# Side-chain replacements in an antibody Fv against Gar1

A glutamine on a strand of Gar1 made hydrogen bonds with three residues of the starting antibody at once. Gar1 is a protein of the H/ACA RNA-protein complex, and the sequence used here, possibly a single domain, came from the TACK group of archaea. All structures and effects described below came from computation, and none was measured in an experiment.

Target sequence: MSPRLVFNWVIVAILRRIGKILSAVPSGHFLASAEHVPKLGTLLFSSSGKELGRVEDVLGPVSSPFLLVRPHSNSVLPGAQLFVKRGRASERRNKIG

Starting Fv: VH: QVQLQQSRAELARPGASVKMSCKASGYIFTGFNIQWVKQRPGQALEWIGYIDPNDGETKNNQKFKDKATLTADKSSSTAYMQLSSLTSDDSAVYYCARLDDDDDYWGQGTTLTVSS VL: DIVLTQSPAILSVTPGDSVSLSCRASQSVMKYLHWYQQRSHESPRLLITYANKLQSGIPSRFSGNGSGTDFTLNINSVETEDFGMYFCQQLTTLPFTFGGGTKLEIK

Co-folded model of the target and the binder:
């Protein structure tokens, strides 16, 4: 088993889908839908573990929240899926032995 | 290695429907959208739409709203496009693609020929 | 729909020439403009994202610039493998339209 394949499994195991990009806004931010609301400043990732940006604000009603996303220098596309890393407690709860 | 393998060439009559496939391998299928693109011989690329395989949501070009239906099957890691009410204008090569910021992966194309 | 107009439609050059391909958008697409190459009988290949970010594995003779409505793909010292079709695509507003293409051919 190559080290690269083992590393990819660990990244996949620790990522949680939280939403997707809806649109760009003129300030250079993105508006995203949120299935799960992360804390402000949380780093957002692709499913391959690439860092896409961070949560700058949470907007809208509690039942239908949106995220204002500050992209890093490599912009994200509308429709891009967004993931967060699971916490340390989440890693312990999900450990497989 | 990421691979998108498309179904074989199709020959169809006007008015029929066809359903072509795009089988993904080498990555987590539900983690990335699949885009569909049309190209007639010697012509420009036309964007048809994409599907999010995680939740099944689609975004379609309005031009193809009643023409193309996009679906995905998580269990087989396969995206599908059904084209309905075929006319000769639907004769083209159809590509599926996974388009990332830093990477792109294209299927080899499925040729559809619609003839009476 | 945002219309992308590529010019020229055909560009005939000798290997070693430097060229610029134009893509103009009917309204601002900010920097969300990608460039693709398509060689004969091949699937398209992404060259440039976000107007100016060169993709991994693409030779440095390719570069892009522009924002808003005016974009340029530059090829310094065209090589024989560079002949083919070039398309731009905007990714700000659905549908994510492509330009009509520029054919780069040997003179």
């Amino acid at each position: 088993m190559s080290p690269r394949l083992v590393f990819n499994w660990v990244i996949v195991a620790i990522l949680r889908r939280i939403g997707k990009i809806l649109s760009a806004v003129p300030s250079g931010h993105f508006l995203a839908s949120a299935e799960h609301v992360p804390k402000l400043g949380t780093l957002l990732f692709s499913s391959s573990g690439k860092e896409l940006g961070r949560v700058e604000d949470v907007l809208g009603p509690v039942s239908s929240p949106f995220l204002l996303v500050r992209p890093h220098s490599n912009s994200v596309l509308p429709g891009a899926q967004l993931f967060v890393k699971r916490g340390r407690a989440s890693e312990r709860r999900n450990k497989i032995g | 290695q990421v691979q998108l393998q498309q179904s074989r060439a199709e020959l169809a009559r006007p008015g029929a429907s066809v359903k072509m496939s795009c089988k993904a391998s080498g990555y987590i299928f539900t983690g990335f959208n699949i885009q569909w693109v049309k190209q007639r011989p010697g012509q420009a690329l036309e964007w048809i739409g994409y599907i999010d395989p995680n939740d099944g949501e689609t975004k379609n070009n309005q031009k193809f709203k009643d023409k193309a239906t996009l679906t995905a099957d998580k269990s087989s890691s396969t995206a599908y496009m059904q084209l309905s009410s075929l006319t000769s204008d639907d004769s083209a090569v159809y590509y599926c693609a996974r388009l990332d910021d830093d990477d792109d992966y294209w299927g080899q194309g499925t040729t559809l020929t619609v003839s009476s | 729909d945002i219309v992308l107009t590529q010019s020229p439609a055909i560009l005939s050059v000798t290997p070693g020439d430097s060229v610029s391909l134009s893509c103009r958008a009917s309204q601002s697409v900010m920097k969300y403009l990608h460039w693709y190459q398509q060689r004969s009988h091949e699937s398209p290949r992404l060259l440039i994202t976000y107007a100016n970010k060169l993709q991994s594995g693409i030779p440095s003779r390719f570069s892009g610039n522009g924002s808003g409505t005016d974009f340029t793909l530059n090829i310094n010292s065209v090589e024989t493998e560079d002949f083919g079709m070039y398309f731009c695509q905007q990714l700000t507003t659905l549908p994510f339209t492509f330009g009509g293409g520029t054919k780069l051919e040997i003179k």

The glutamine was Q81, and the site around it included the basic residues R17, K20 and K50 and a loop running from N74 to P78. Antibody residues carry a VH or VL prefix and are numbered sequentially along each chain; residues without a prefix belong to Gar1. Each mutant was made from, and compared with, the working design, meaning the best one up to that point.

## 1. VH N33E

VH N33, in CDR-H1, formed hydrogen bonds with Q81 and the backbone of G79. Replacing it with glutamate was predicted to weaken binding greatly, and the mutant was dropped. The complex could not be modelled with confidence. Glutamate is longer and cannot donate a hydrogen bond, so it probably could not reproduce the asparagine's pairing.

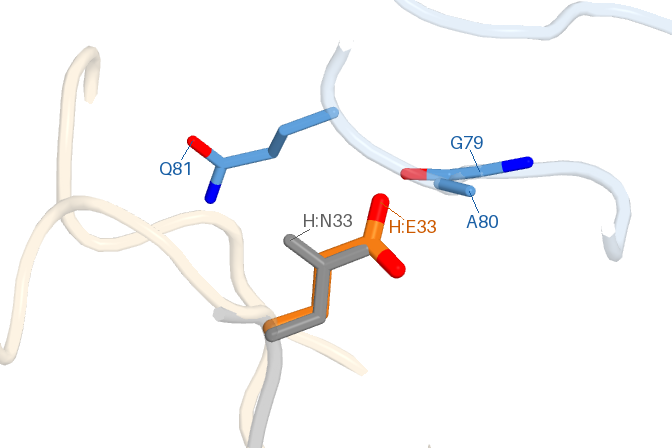
VH N33E laid onto the earlier pose beside G79, A80 and Q81, with the old side chain in gray, the new one in orange and target residues in blue. Each close-up shows one of several predicted models, with close polar atoms joined by dashes; only those that persist from model to model count as bonds in the text.

## 2. VL K53N

VL K53, in CDR-L2, rested against N74 and lay close to the like-charged K50. Asparagine was predicted to be harmless but no improvement, so the lysine stayed. The new residue made no consistent contact with Gar1. Relief of the repulsion may have offset the lost packing, or neither mattered much.

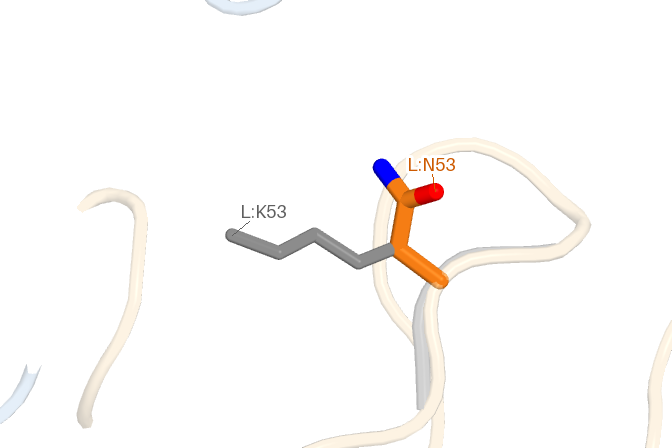
VL K53N, with the old binder laid onto the new pose and no target residue near enough to be drawn.

## 3. VH E57W

VH E57, in CDR-H2, formed a salt bridge with K20. The tryptophan mutant was expected to be a weaker binder and was set aside. Its ring lay against K20, and VH D52 also gained packing on that lysine. These contacts apparently did not make up for the lost charge pair.

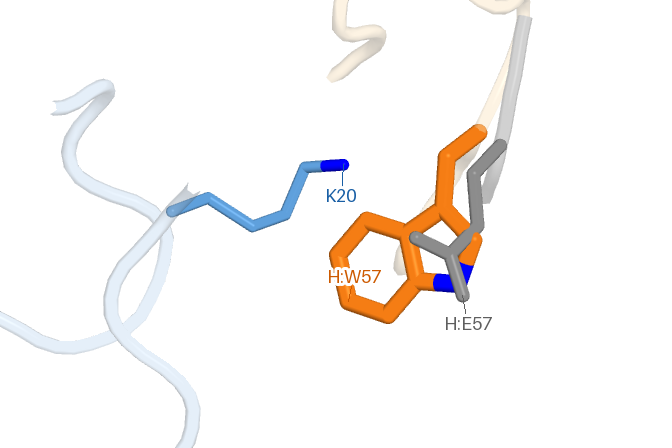
VH E57W next to the target's K20.

## 4. VH N33I

Isoleucine, branched and nonpolar, took the place of VH N33 and its hydrogen bonds to G79 and Q81. The result was a large predicted loss, and the asparagine was retained. No reliable binding arrangement emerged. A hydrocarbon side chain can make neither bond, which would likely leave those target groups without partners.

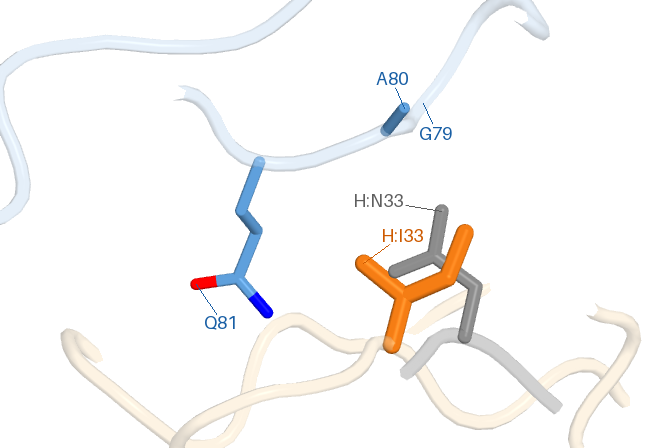
VH N33I with the target's G79, A80 and Q81.

## 5. VH N33Q

Glutamine kept the amide with which VH N33 reached Q81 and the G79 backbone, but placed it one carbon further out. This was predicted to be very harmful and was not adopted. The model gave no trustworthy placement of the antibody. Having an amide was apparently not enough, and its distance from the backbone seemed to matter too.

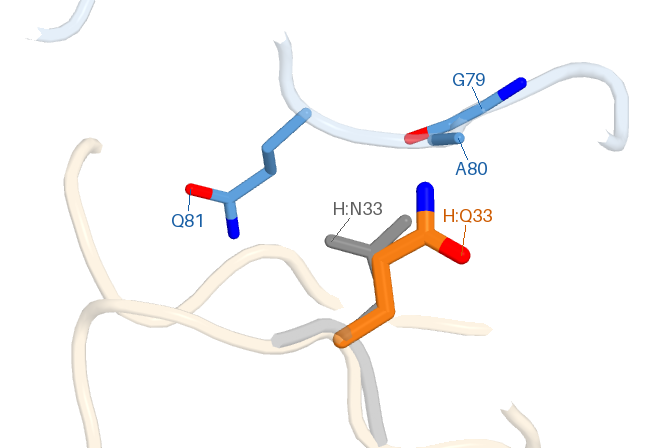
VH N33Q laid onto the earlier pose near G79, A80 and Q81.

## 6. VH P53H

VH P53, in CDR-H2, only grazed Q81. Histidine left predicted binding about where it was, and the proline remained. The new ring likewise made little contact with Q81. Elsewhere, VH I28 lost its packing on V12 and VH G31 its backbone hydrogen bond to S47, and the contacts did not explain why these losses had no evident cost.

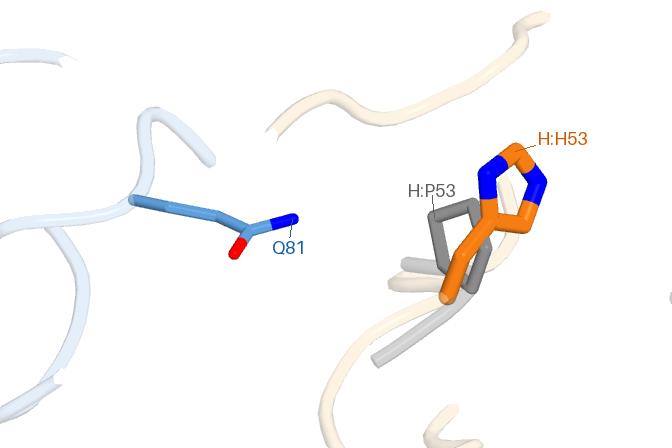
VH P53H beside the target's Q81.

## 7. VL K53I

VL K53, which touched N74 and sat near the positive charge of K50, was replaced by isoleucine. Neither a gain nor a loss was predicted, and the working design stood. Isoleucine just brushed N74. With charged, polar and nonpolar side chains all faring alike, this position probably contributed little.

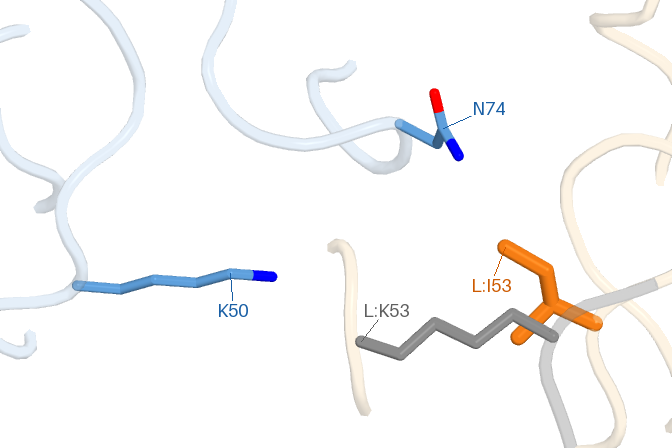
VL K53I with the target's K50 and N74.

## 8. VH N33V

Valine, close to asparagine in size but nonpolar, replaced VH N33, the partner of G79 and Q81. The mutant was expected to be a much weaker binder and was discarded. Its position on Gar1 could not be predicted reliably. Taken with the glutamate, isoleucine and glutamine mutants, this suggested a need for both short reach and hydrogen bonding.

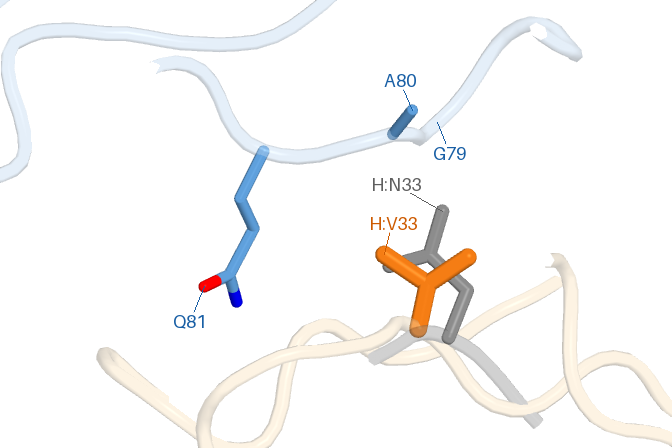
VH N33V near the target's G79, A80 and Q81.

## 9. VH D55E

VH D55, in CDR-H2, formed salt bridges with both R17 and K20 while lying near the acidic E35. Lengthening it to glutamate was predicted to weaken binding, so aspartate was kept. Glutamate still paired with R17 and was still close to E35, but the bridge to K20 was gone. The shorter side chain seemed better placed to serve both basic residues.

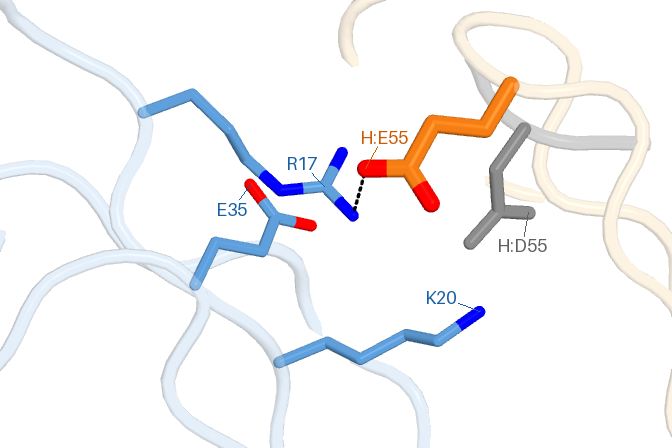
VH D55E among the target's R17, K20 and E35.

## 10. VH F32Y

VH F32, in CDR-H1, lay against S47 and S48. Adding a hydroxyl to make tyrosine was predicted to be harmless, though without benefit, and it was not carried forward. Tyrosine touched S47 but no longer S48, and it gained no hydrogen bond. The aromatic ring shared by both residues probably supplied what was needed.

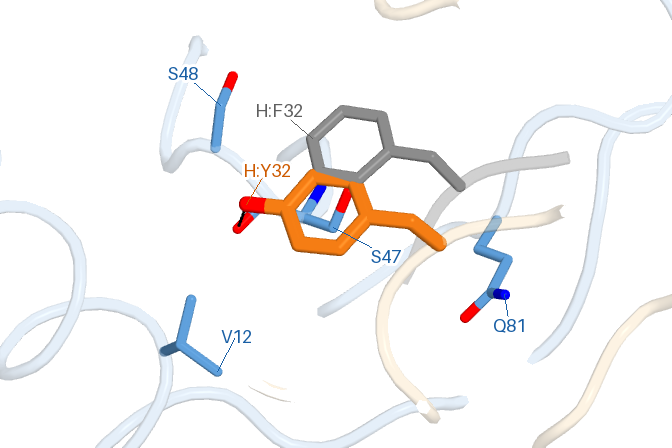
VH F32Y with the target's V12, S47, S48 and Q81.

## 11. VH D52Q

VH D52, in CDR-H2, formed salt bridges with R17 and K20 and a hydrogen bond with Q81. A large predicted loss followed its replacement by glutamine, and the working design was unchanged. No dependable model of the complex was obtained. A neutral, longer side chain would give up both salt bridges and might also miss Q81.

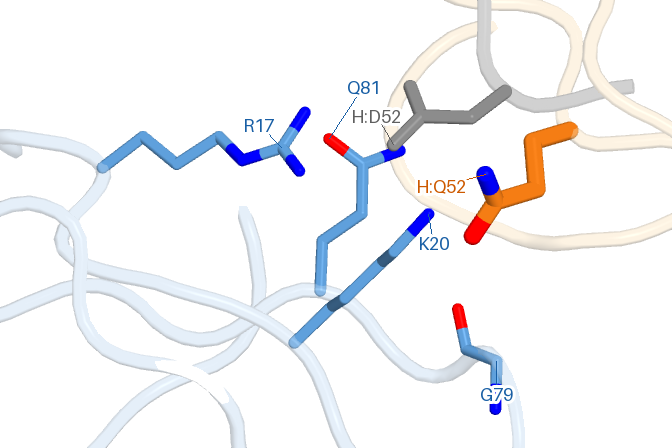
VH D52Q with the target's R17, K20, G79 and Q81.

## 12. VH L99V

VH L99, in CDR-H3, had only marginal contact with L77. Shortening it to valine was predicted to be very harmful, so the leucine stayed. The mutant did not settle into a convincing complex. So slight a contact did not account for this; the leucine may instead have supported the shape of CDR-H3 or the packing between VH and VL.

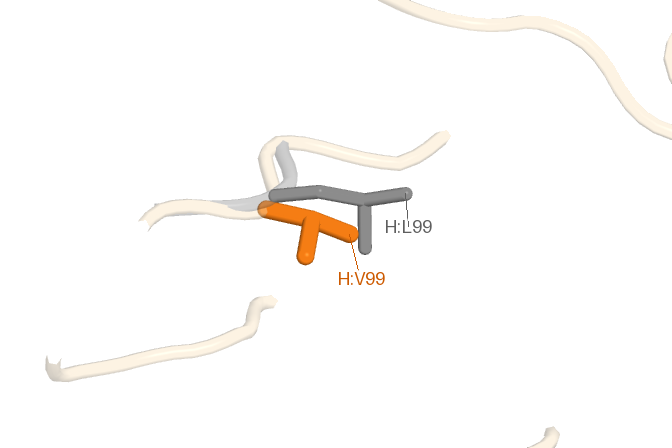
VH L99V laid onto the earlier pose, with no target residue near enough to be drawn.

## 13. VH G31R

VH G31, in CDR-H1, had no side chain and touched Gar1 through a backbone hydrogen bond to S47. Arginine here was predicted to strengthen binding, and the mutant became the working design. The bond to S47 survived, while the new side chain formed hydrogen bonds with the backbone of V12 and L15 and packed against V12 and F83. Arginine probably suited the spot because its long stem can cover nonpolar surface while its tip donates hydrogen bonds to backbone carbonyls.

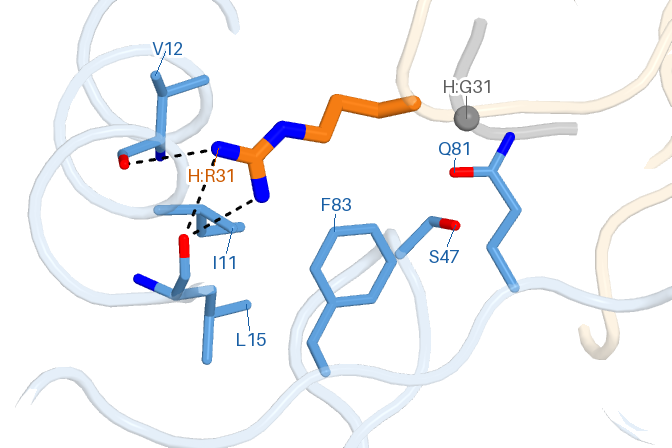
VH G31R with the target's I11, V12, L15, S47, Q81 and F83.

## 14. VH D52W

In the design now carrying VH R31, VH D52 paired with R17 and K20 and both hydrogen-bonded to and packed against Q81. With tryptophan in its place, the antibody was expected to be a far weaker binder, and the replacement was rejected. The bound arrangement was too uncertain to interpret. Like glutamine, tryptophan is uncharged and larger than aspartate, so lost charge, crowding or both could have been responsible.

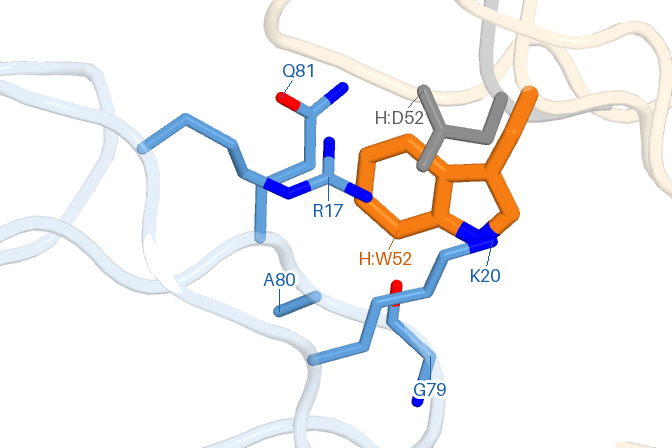
VH D52W laid onto the earlier pose near R17, K20, G79, A80 and Q81.

## 15. VL F96L

VL F96, in CDR-L3, packed against P78. Leucine brought a predicted gain and joined VH R31 in the working design. It kept the P78 contact, and the differences appeared elsewhere: VH D101 gained a hydrogen bond to S46, and VL M30 came to rest on A24 and V25. Meanwhile VH N54 lost contact with R17, and VL Y50 with V76 and L77. The smaller side chain may have let the Fv seat itself a little differently.

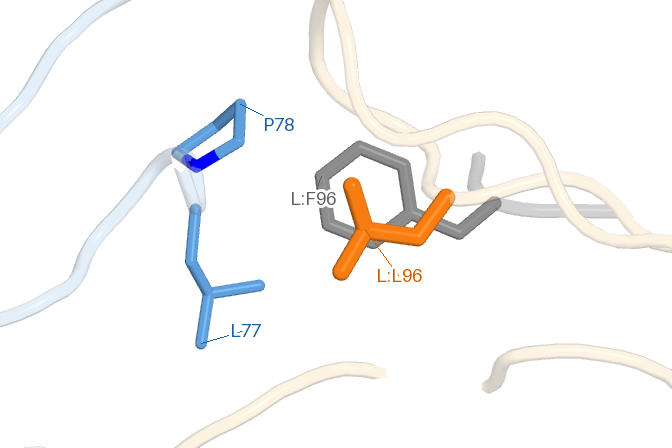
VL F96L beside the target's L77 and P78.

## 16. VL Y50I

VL Y50, in CDR-L2, by then lay against N74 and S75. Isoleucine made no appreciable difference to predicted binding, and the tyrosine was kept. The new side chain touched only N74, while VH D101 gained a hydrogen bond to S75 involving the backbone. That bond may have compensated for the reduced packing.

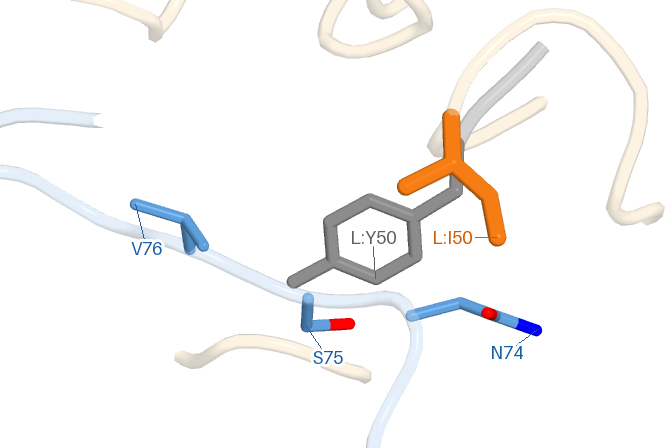
VL Y50I with the target's N74, S75 and V76.

## The resulting design

The best design overall was VH G31R + VL F96L. It was expected to be a much stronger binder than the starting Fv, and its interface was modelled with confidence.

Final Fv: VH: QVQLQQSRAELARPGASVKMSCKASGYIFTRFNIQWVKQRPGQALEWIGYIDPNDGETKNNQKFKDKATLTADKSSSTAYMQLSSLTSDDSAVYYCARLDDDDDYWGQGTTLTVSS VL: DIVLTQSPAILSVTPGDSVSLSCRASQSVMKYLHWYQQRSHESPRLLITYANKLQSGIPSRFSGNGSGTDFTLNINSVETEDFGMYFCQQLTTLPLTFGGGTKLEIK

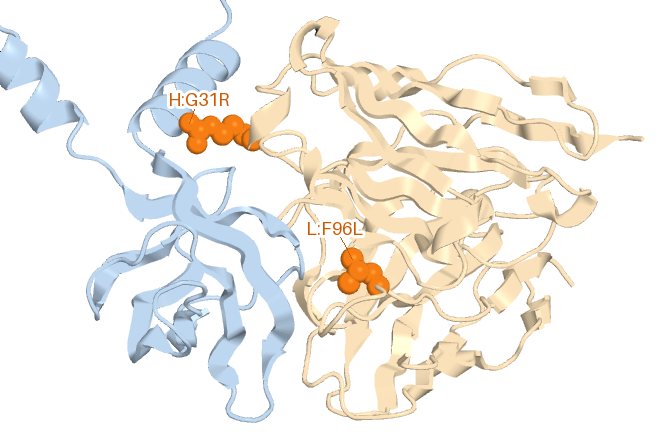
The whole final complex, with Gar1 in pale blue, the Fv in pale orange and the side chains that differ from the start as orange spheres.

## What Gar1 wanted from a binder

The predictions favored a polar core of short side chains around Q81. At VH 33 this meant asparagine, bonded to Q81 and the G79 backbone. Facing R17 and K20, they favored an acidic cluster of aspartate at VH 52 and VH 55 and glutamate at VH 57. Longer, bulkier or nonpolar replacements in this core all brought predicted losses, even those that preserved the amide or the charge.

Around the core, the models preferred arginine at VH 31 to reach V12, L15 and F83, and leucine over phenylalanine at VL 96 against P78. They also favored leucine over valine at VH 99, a warning against trimming a residue merely because it has little target contact. VH D101 and VH D102 engaged S46, S48 and K50 in the final model but were never varied. VH 32, VH 53, VL 50 and VL 53 tolerated the replacements tried, without any predicted benefit.